# Antibody Fv mutants against archaeal translation initiation factor 1A 2

Target, translation initiation factor 1A 2: MANYRSTIRHRNSGSRKSVSGDTHEVTRVRTPQKDRNEVLATVLNLLGSKRVTLQCMDGVVRMGRIPGSKKKRMWIREGDIVIANPWEIQDSKADVTWKYTRPQVEWLERKGYLN

Starting Fv, numbered sequentially along each chain: VH: EVQLVQSGAEVKKPGASVKVSCKASGYTTIDHPMHWVRQAPGQGLEWIGGIQIREDRSFYRRKFQGRVTMTADTSTSTVYMELSSLRSEDTAVYYCARADVDLGSAFDYWGQGTLVTVSS VL: DVQVTQSPSSLSASVGDRVTITCRSSQSLVETFGDEMLSWYLHKPGKAPQLLIYEASNRLSGVPDRFSGSGSGTDFTLTISSLQPEDFATYYCQQLLKSPITFGQGTKVEIK

The predicted pose of the binder on its target:
Amino acid sequence: MANYRSTIRHRNSGSRKSVSGDTHEVTRVRTPQKDRNEVLATVLNLLGSKRVTLQCMDGVVRMGRIPGSKKKRMWIREGDIVIANPWEIQDSKADVTWKYTRPQVEWLERKGYLN
Amino acid sequence: EVQLVQSGAEVKKPGASVKVSCKASGYTTIDHPMHWVRQAPGQGLEWIGGIQIREDRSFYRRKFQGRVTMTADTSTSTVYMELSSLRSEDTAVYYCARADVDLGSAFDYWGQGTLVTVSS
Amino acid sequence: DVQVTQSPSSLSASVGDRVTITCRSSQSLVETFGDEMLSWYLHKPGKAPQLLIYEASNRLSGVPDRFSGSGSGTDFTLTISSLQPEDFATYYCQQLLKSPITFGQGTKVEIK
Repeated sequence: MANYRSTIRHRNSGSRKSVSGDTHEVTRVRTPQKDRNEVLATVLNLLGSKRVTLQCMDGVVRMGRIPGSKKKRMWIREGDIVIANPWEIQDSKADVTWKYTRPQVEWLERKGYLN
Repeated sequence: EVQLVQSGAEVKKPGASVKVSCKASGYTTIDHPMHWVRQAPGQGLEWIGGIQIREDRSFYRRKFQGRVTMTADTSTSTVYMELSSLRSEDTAVYYCARADVDLGSAFDYWGQGTLVTVSS
Repeated sequence: DVQVTQSPSSLSASVGDRVTITCRSSQSLVETFGDEMLSWYLHKPGKAPQLLIYEASNRLSGVPDRFSGSGSGTDFTLTISSLQPEDFATYYCQQLLKSPITFGQGTKVEIK
């Protein structure tokens, strides 16, 4: 697992992607932050009721919960790459806190985050 | 098969530190968090904290924050708990215990216990 | 902090008796995925605690059938259906929902 902070900047505000006209390029990609206990994961199965199974890059398969808030909706599909936050006590469970777009996944691949 | 073997009893003066070791065998250490629990004479069980070894993250009960440190040496499969600024109230038997995520993170294996006596 | 309180603090019983110990939590121990984060332990003097029941009702492999756990939400029960001489011990419930992990104060079971 590698964290390459030199190419990543903190995004301003919680709103993402105010620009939509040129979607072929990715300029800033959020990476998992170890100090926030974040790991990359691949969505394996959709379990319904905002629950998924996750293959985390640390080798652990976890049950993930997807936020159900009206403020933020995630359209999660099998094979998506996400950021997961493992729970403190029940380490086999996690919150899904970020979903990557296809261009962002390609960026992660080029930078070696998905090895 | 699974075994947790702790270091021997310690006698300390107030203000000193103690470092208790817990050597694990029979399983892959990074797959299971380790917790520390103590029992003072005549008292029940008190959780001190734990370490998620794979993530190298420790978390402590608030009353111990600032004077306890938990670490792991994966090359020797040994977990350590160091408690500083000892007081007579810290006299207790200290246990390491393995959490098993398939058992709801319940503590399925425990070390034999280490008596720490703090006296002037 | 989540508090768990056991009742009774102690009891005396004869071999063959049914023993019931309760554990009450200050808040529901059911987490998002429906699991009940409550365990039961047996502790004998001079020995390490032993896990009996996990997730409220699941008996750990190797634990005798006379031990059973039940309950949900905030109210949980450990039952020993036919007390044996080796069951003289102190029993603890433990919540695993939130940090700090907390144990009940213990229930001492003495054999008459």

Every gain, loss or lack of change described here was estimated by computation, as were the structures, and none was measured.

## Light-chain loops L3 and L1

The starting Fv served as the first template. Light L97F replaced a leucine that only grazed target Gln90. The predicted effect was strongly negative, and the mutant could not be placed reliably on the target. So marginal a contact did not explain the loss.

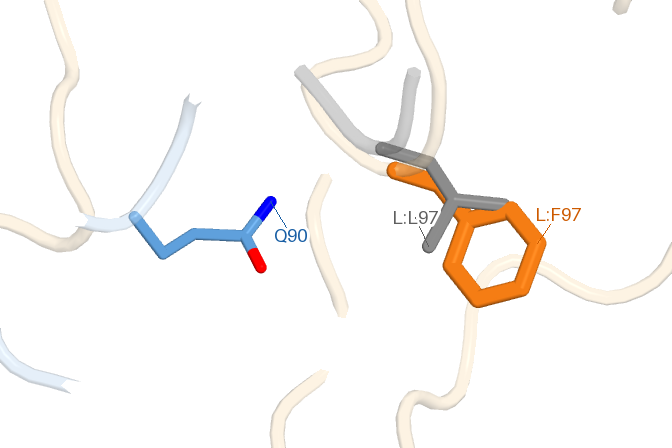
Light L97F near target Gln90, with the old side chain in gray, the new one in orange and target residues in blue. The close-ups each come from a single predicted structure, whose polar contacts are dashed; the text follows the consensus of the predictions, so the two can differ.

Light F33L changed a phenylalanine that lay against target Arg51, Met63, Gly64, Arg65, Trp87 and Lys93. This mutant was expected to be a much weaker binder and had no dependable pose. Leucine probably could not match the broad, flat face that a ring offers to tryptophan and basic side chains.

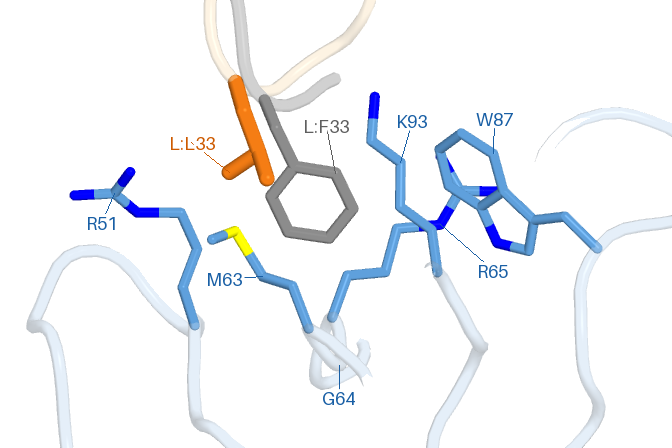
Light F33L, laid onto the template's pose, with target Arg51, Met63, Gly64, Arg65, Trp87 and Lys93.

## Heavy-chain loop H2 at target Asn37

Heavy R57P put proline in place of an arginine resting on target Asn37. The mutation was predicted to diminish binding sharply, leaving the arrangement of the complex uncertain. Either the loss of the long side chain or proline's constraint on the backbone could have been responsible.

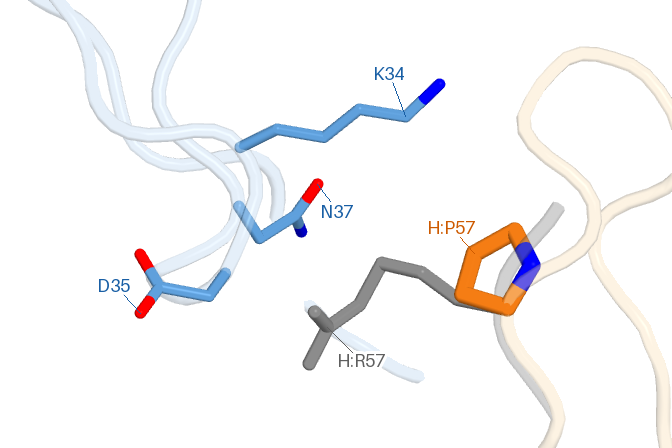
Heavy R57P, laid onto the template's pose, with target Lys34, Asp35 and Asn37.

## Hydroxyl side chains of L1 and L3

In light T32N, asparagine replaced a threonine that hydrogen-bonded to target Arg65 and packed against it. By the model, the mutant was far less likely to bind. No trustworthy pose emerged, but since asparagine can also form hydrogen bonds, threonine's nonpolar surface may have been what mattered.

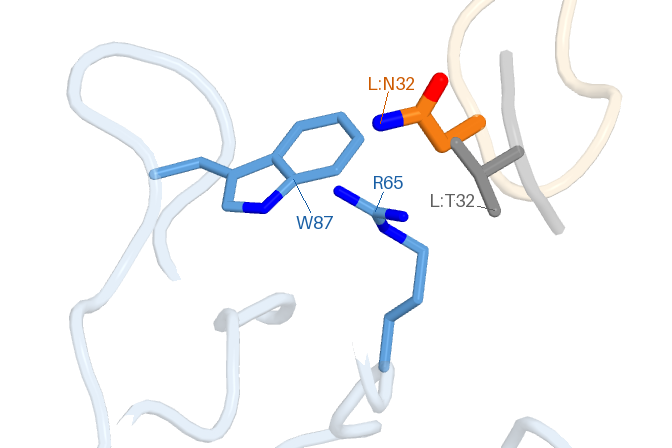
Light T32N with target Arg65 and Trp87.

Light S99A removed the hydroxyl from a serine that brushed target Glu88 and Ile89. A much weaker binder was expected, and its placement was unresolved. The hydroxyl may have contributed more than its faint contacts suggested.

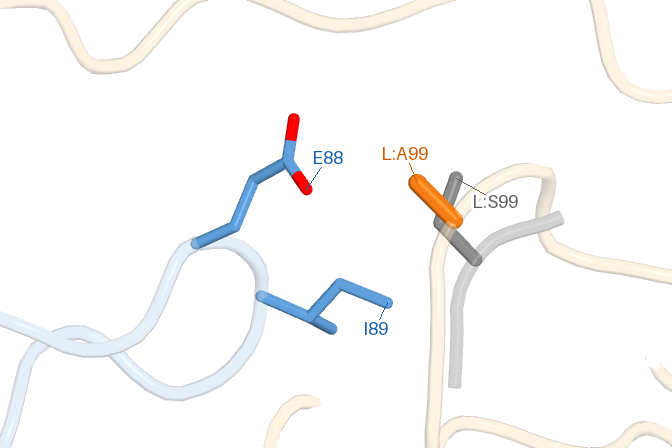
Light S99A with target Glu88 and Ile89.

Light S99T kept a hydroxyl beside the same target residues and added a methyl group. The predicted effect was negative, though less severe than with alanine. This mutant also lacked a reliable pose. Together, the two results suggested that the site suited a side chain both small and hydroxyl-bearing. The starting Fv remained the template.

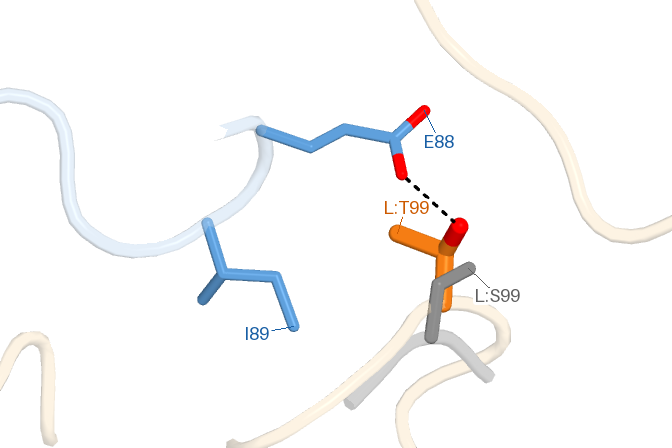
Light S99T with target Glu88 and Ile89.

## Heavy-chain loops around target Asp58 and Asp91

Heavy E55R reversed the charge of a glutamate that formed a salt bridge with target Arg62 but sat close to target Asp58 and Asp91. It was predicted to boost binding, and the mutant became the template. Heavy Arg55 formed a salt bridge with target Asp58, hydrogen-bonded to target Asn37 and lay against target Pro86. Elsewhere, light Ser99 gained a hydrogen bond to target Glu88, while heavy Val101 lost its packing against target Ser92. Complementing the acidic patch apparently outweighed the new repulsion from target Arg62.

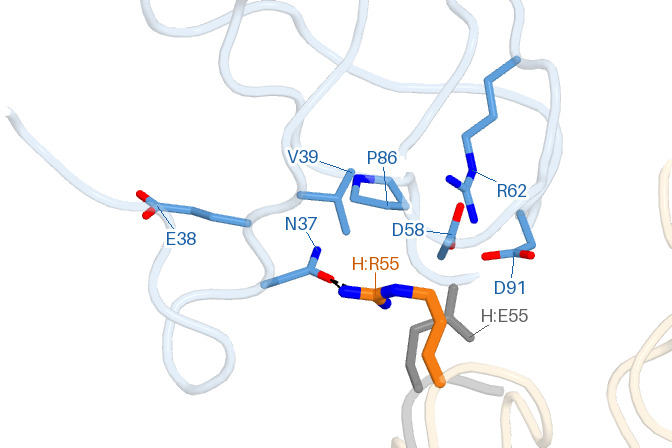
Heavy E55R with target Asn37, Glu38, Val39, Asp58, Arg62, Pro86 and Asp91.

Heavy R55Y exchanged that arginine, with its links to target Asn37, Asp58 and Pro86, for a neutral aromatic residue. The model rated this mutant far less likely to bind and could not position it with confidence. Tyrosine cannot make the salt bridge, which plausibly accounted for part of the loss. Arginine stayed.

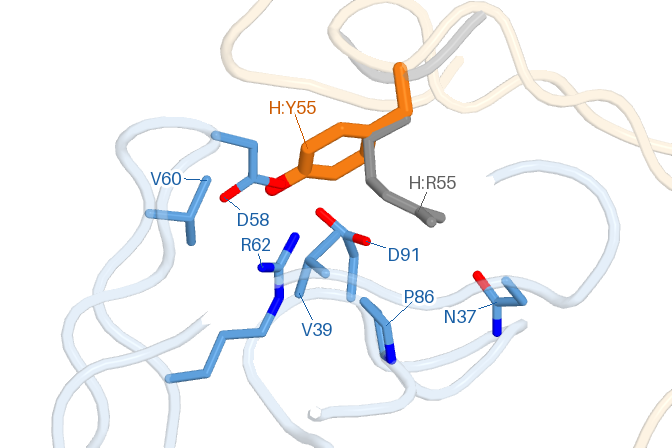
Heavy R55Y, laid onto the template's pose, with target Asn37, Val39, Asp58, Val60, Arg62, Pro86 and Asp91.

Heavy V101Y enlarged an H3 valine that scarcely reached target Ser92. The predicted effect was neutral, so valine was kept. The tyrosine hydrogen-bonded to target Asp91, packed against target Asp91 and Ser92, and bonded through its backbone to target Gln90. Meanwhile, target Gln90 lost its packing with light Met37 and its hydrogen bond to the light Leu96 backbone, so gains and losses may have cancelled.

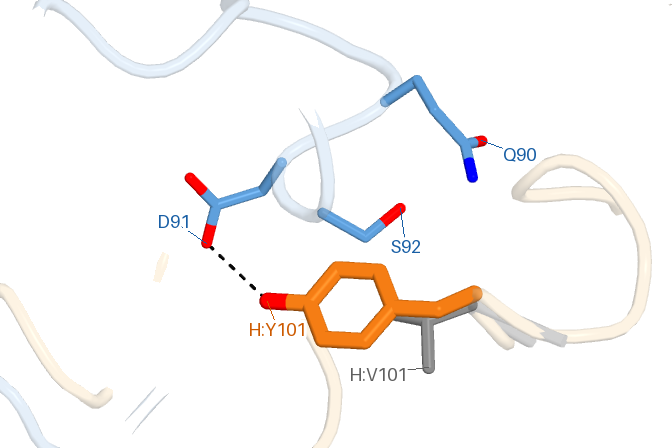
Heavy V101Y with target Gln90, Asp91 and Ser92.

Heavy Q52N shortened a glutamine that hydrogen-bonded to the target backbone at Trp87 and Glu88. Expected to be a stronger binder, this mutant took over as the template. Heavy Asn52 bonded to target Asp91 instead, and heavy Arg55 traded its contact with target Pro86 for a hydrogen bond to the backbone of target Glu38. The shorter amide may have let H2 settle more comfortably against the acidic patch.

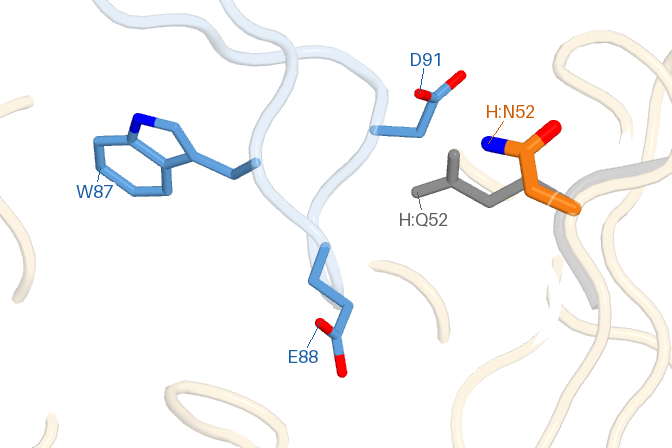
Heavy Q52N with target Trp87, Glu88 and Asp91.

Heavy P33L altered an H1 proline that had no consistent contact with the target. The predicted effect was positive, and the mutation was carried forward. The leucine reached target Asp91, while heavy Val101 gained packing against target Asp91 and Ser92, and heavy Ser105 against target Ile89. Some other packing on target Ile89 and Lys93 was lost. Leucine probably filled space beside this target loop, although freeing the backbone from proline could also have helped.

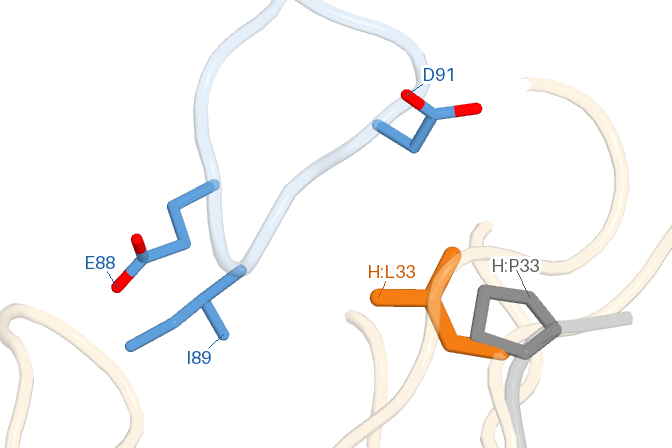
Heavy P33L with target Glu88, Ile89 and Asp91.

## The light chain at target Arg65 and Ile89

Light T32F put a ring in place of the threonine, which in this template hydrogen-bonded to target Arg65 and touched both it and target Trp87. By the model, the mutant was more likely to bind, and it became the template. The phenylalanine lay against target Arg65 without the hydrogen bond. Taken with light T32N, this suggested that nonpolar packing against the arginine, perhaps aided by a cation–π interaction, counted for more than a polar partner.

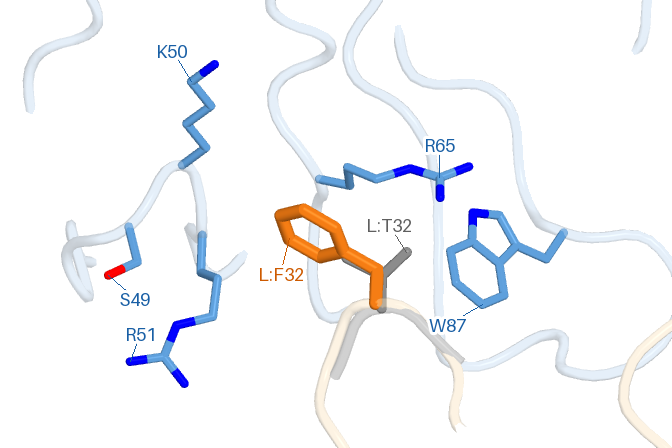
Light T32F with target Ser49, Lys50, Arg51, Arg65 and Trp87.

Light L97F was tried again, with the leucine now just skimming target Ile89. Predicted binding was essentially unchanged, and leucine was retained. The phenylalanine made no lasting contact with the target. The contrast with its earlier result may mean that an interface better supported elsewhere could tolerate the ring.

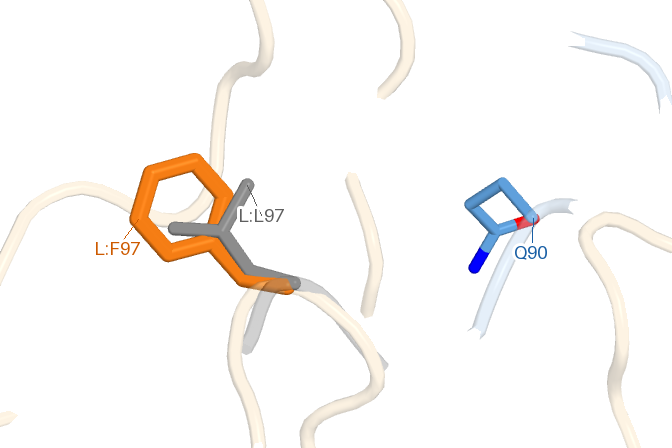
Light L97F in the later template, with target Gln90.

## Heavy-chain loop H2 at target Asp91

Heavy N52E placed a negative charge where asparagine had hydrogen-bonded to target Asp91. The mutation was predicted to diminish binding and was dropped. The glutamate formed a salt bridge with target Arg62 but came close to target Asp58 and Asp91. Among other shifts, heavy Arg55 lost its bond to the target Glu38 backbone and heavy Val101 its packing against target Asp91. As with glutamate at heavy position 55, repulsion from the aspartates seemed to outweigh the salt bridge.

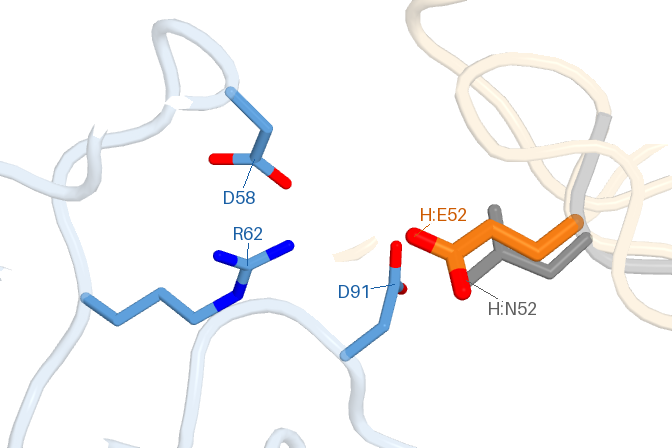
Heavy N52E with target Asp58, Arg62 and Asp91.

## Both chains at target Glu88 and Gln90

Light M37A trimmed a methionine that rested against target Gln90. The mutant was expected to bind about as well as the template and was not adopted. Alanine hardly reached target Gln90, but heavy Ser105 gained contact with that residue, possibly compensating.

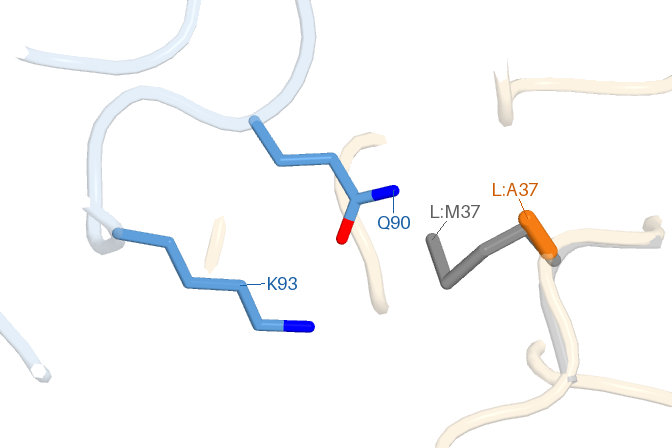
Light M37A with target Gln90 and Lys93.

Heavy F59Y added a hydroxyl to a ring lying against target Glu88. The predicted effect was neutral, and phenylalanine stayed. Tyrosine kept the same contact and gained no hydrogen bond, suggesting that the shared ring did the work.

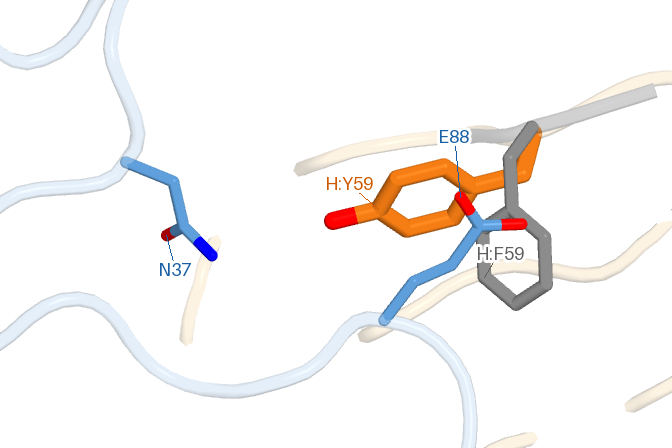
Heavy F59Y with target Asn37 and Glu88.

Light M37V swapped the methionine on target Gln90 for a short, branched side chain. The model found the mutant neither more nor less likely to bind, and the template stood. Valine made only glancing contact with target Gln90, while light Glu31 gained packing against target Lys93 and light Phe32 against target Trp87. As with alanine, the methionine contact appeared dispensable.

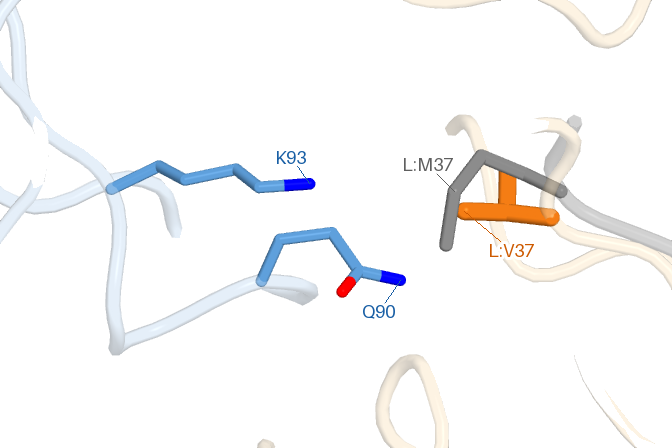
Light M37V with target Gln90 and Lys93.

## The interface as a whole

The best design combined heavy P33L, Q52N and E55R with light T32F. It was expected to be a far stronger binder than the starting Fv, and its interface was modelled with confidence.

Final Fv: VH: EVQLVQSGAEVKKPGASVKVSCKASGYTTIDHLMHWVRQAPGQGLEWIGGINIRRDRSFYRRKFQGRVTMTADTSTSTVYMELSSLRSEDTAVYYCARADVDLGSAFDYWGQGTLVTVSS VL: DVQVTQSPSSLSASVGDRVTITCRSSQSLVEFFGDEMLSWYLHKPGKAPQLLIYEASNRLSGVPDRFSGSGSGTDFTLTISSLQPEDFATYYCQQLLKSPITFGQGTKVEIK

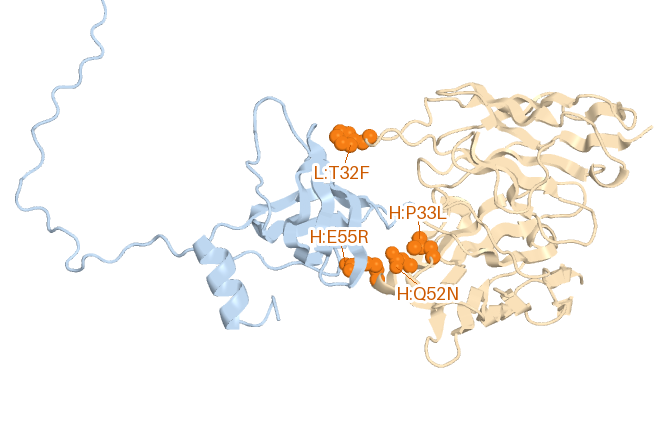
The final complex, with the target in pale blue, the Fv in pale orange and the side chains that differ from the start as orange spheres.

On the heavy chain, the predictions favored residues that complemented target Asp58 and Asp91: arginine at position 55, a short neutral amide at 52 and leucine for packing at 33. They also supported keeping heavy Arg57 beside target Asn37. On the light chain, they favored aromatic rings at 32 and 33 against the surface around target Arg65, and serine at 99 beside target Glu88. Light Glu31 and Asp35 formed salt bridges with target Lys93, and heavy Ser105 and light Leu96 and Ile101 surrounded target Ile89, but these positions were never varied.

Light position 37 and heavy positions 59 and 101 tolerated the substitutions tried, with no predicted gain. The predictions argued against glutamate at heavy 52 or 55, tyrosine at heavy 55, proline at heavy 57, asparagine at light 32, leucine at light 33, and alanine or threonine at light 99. Phenylalanine at light 97 was predicted to be neutral at best.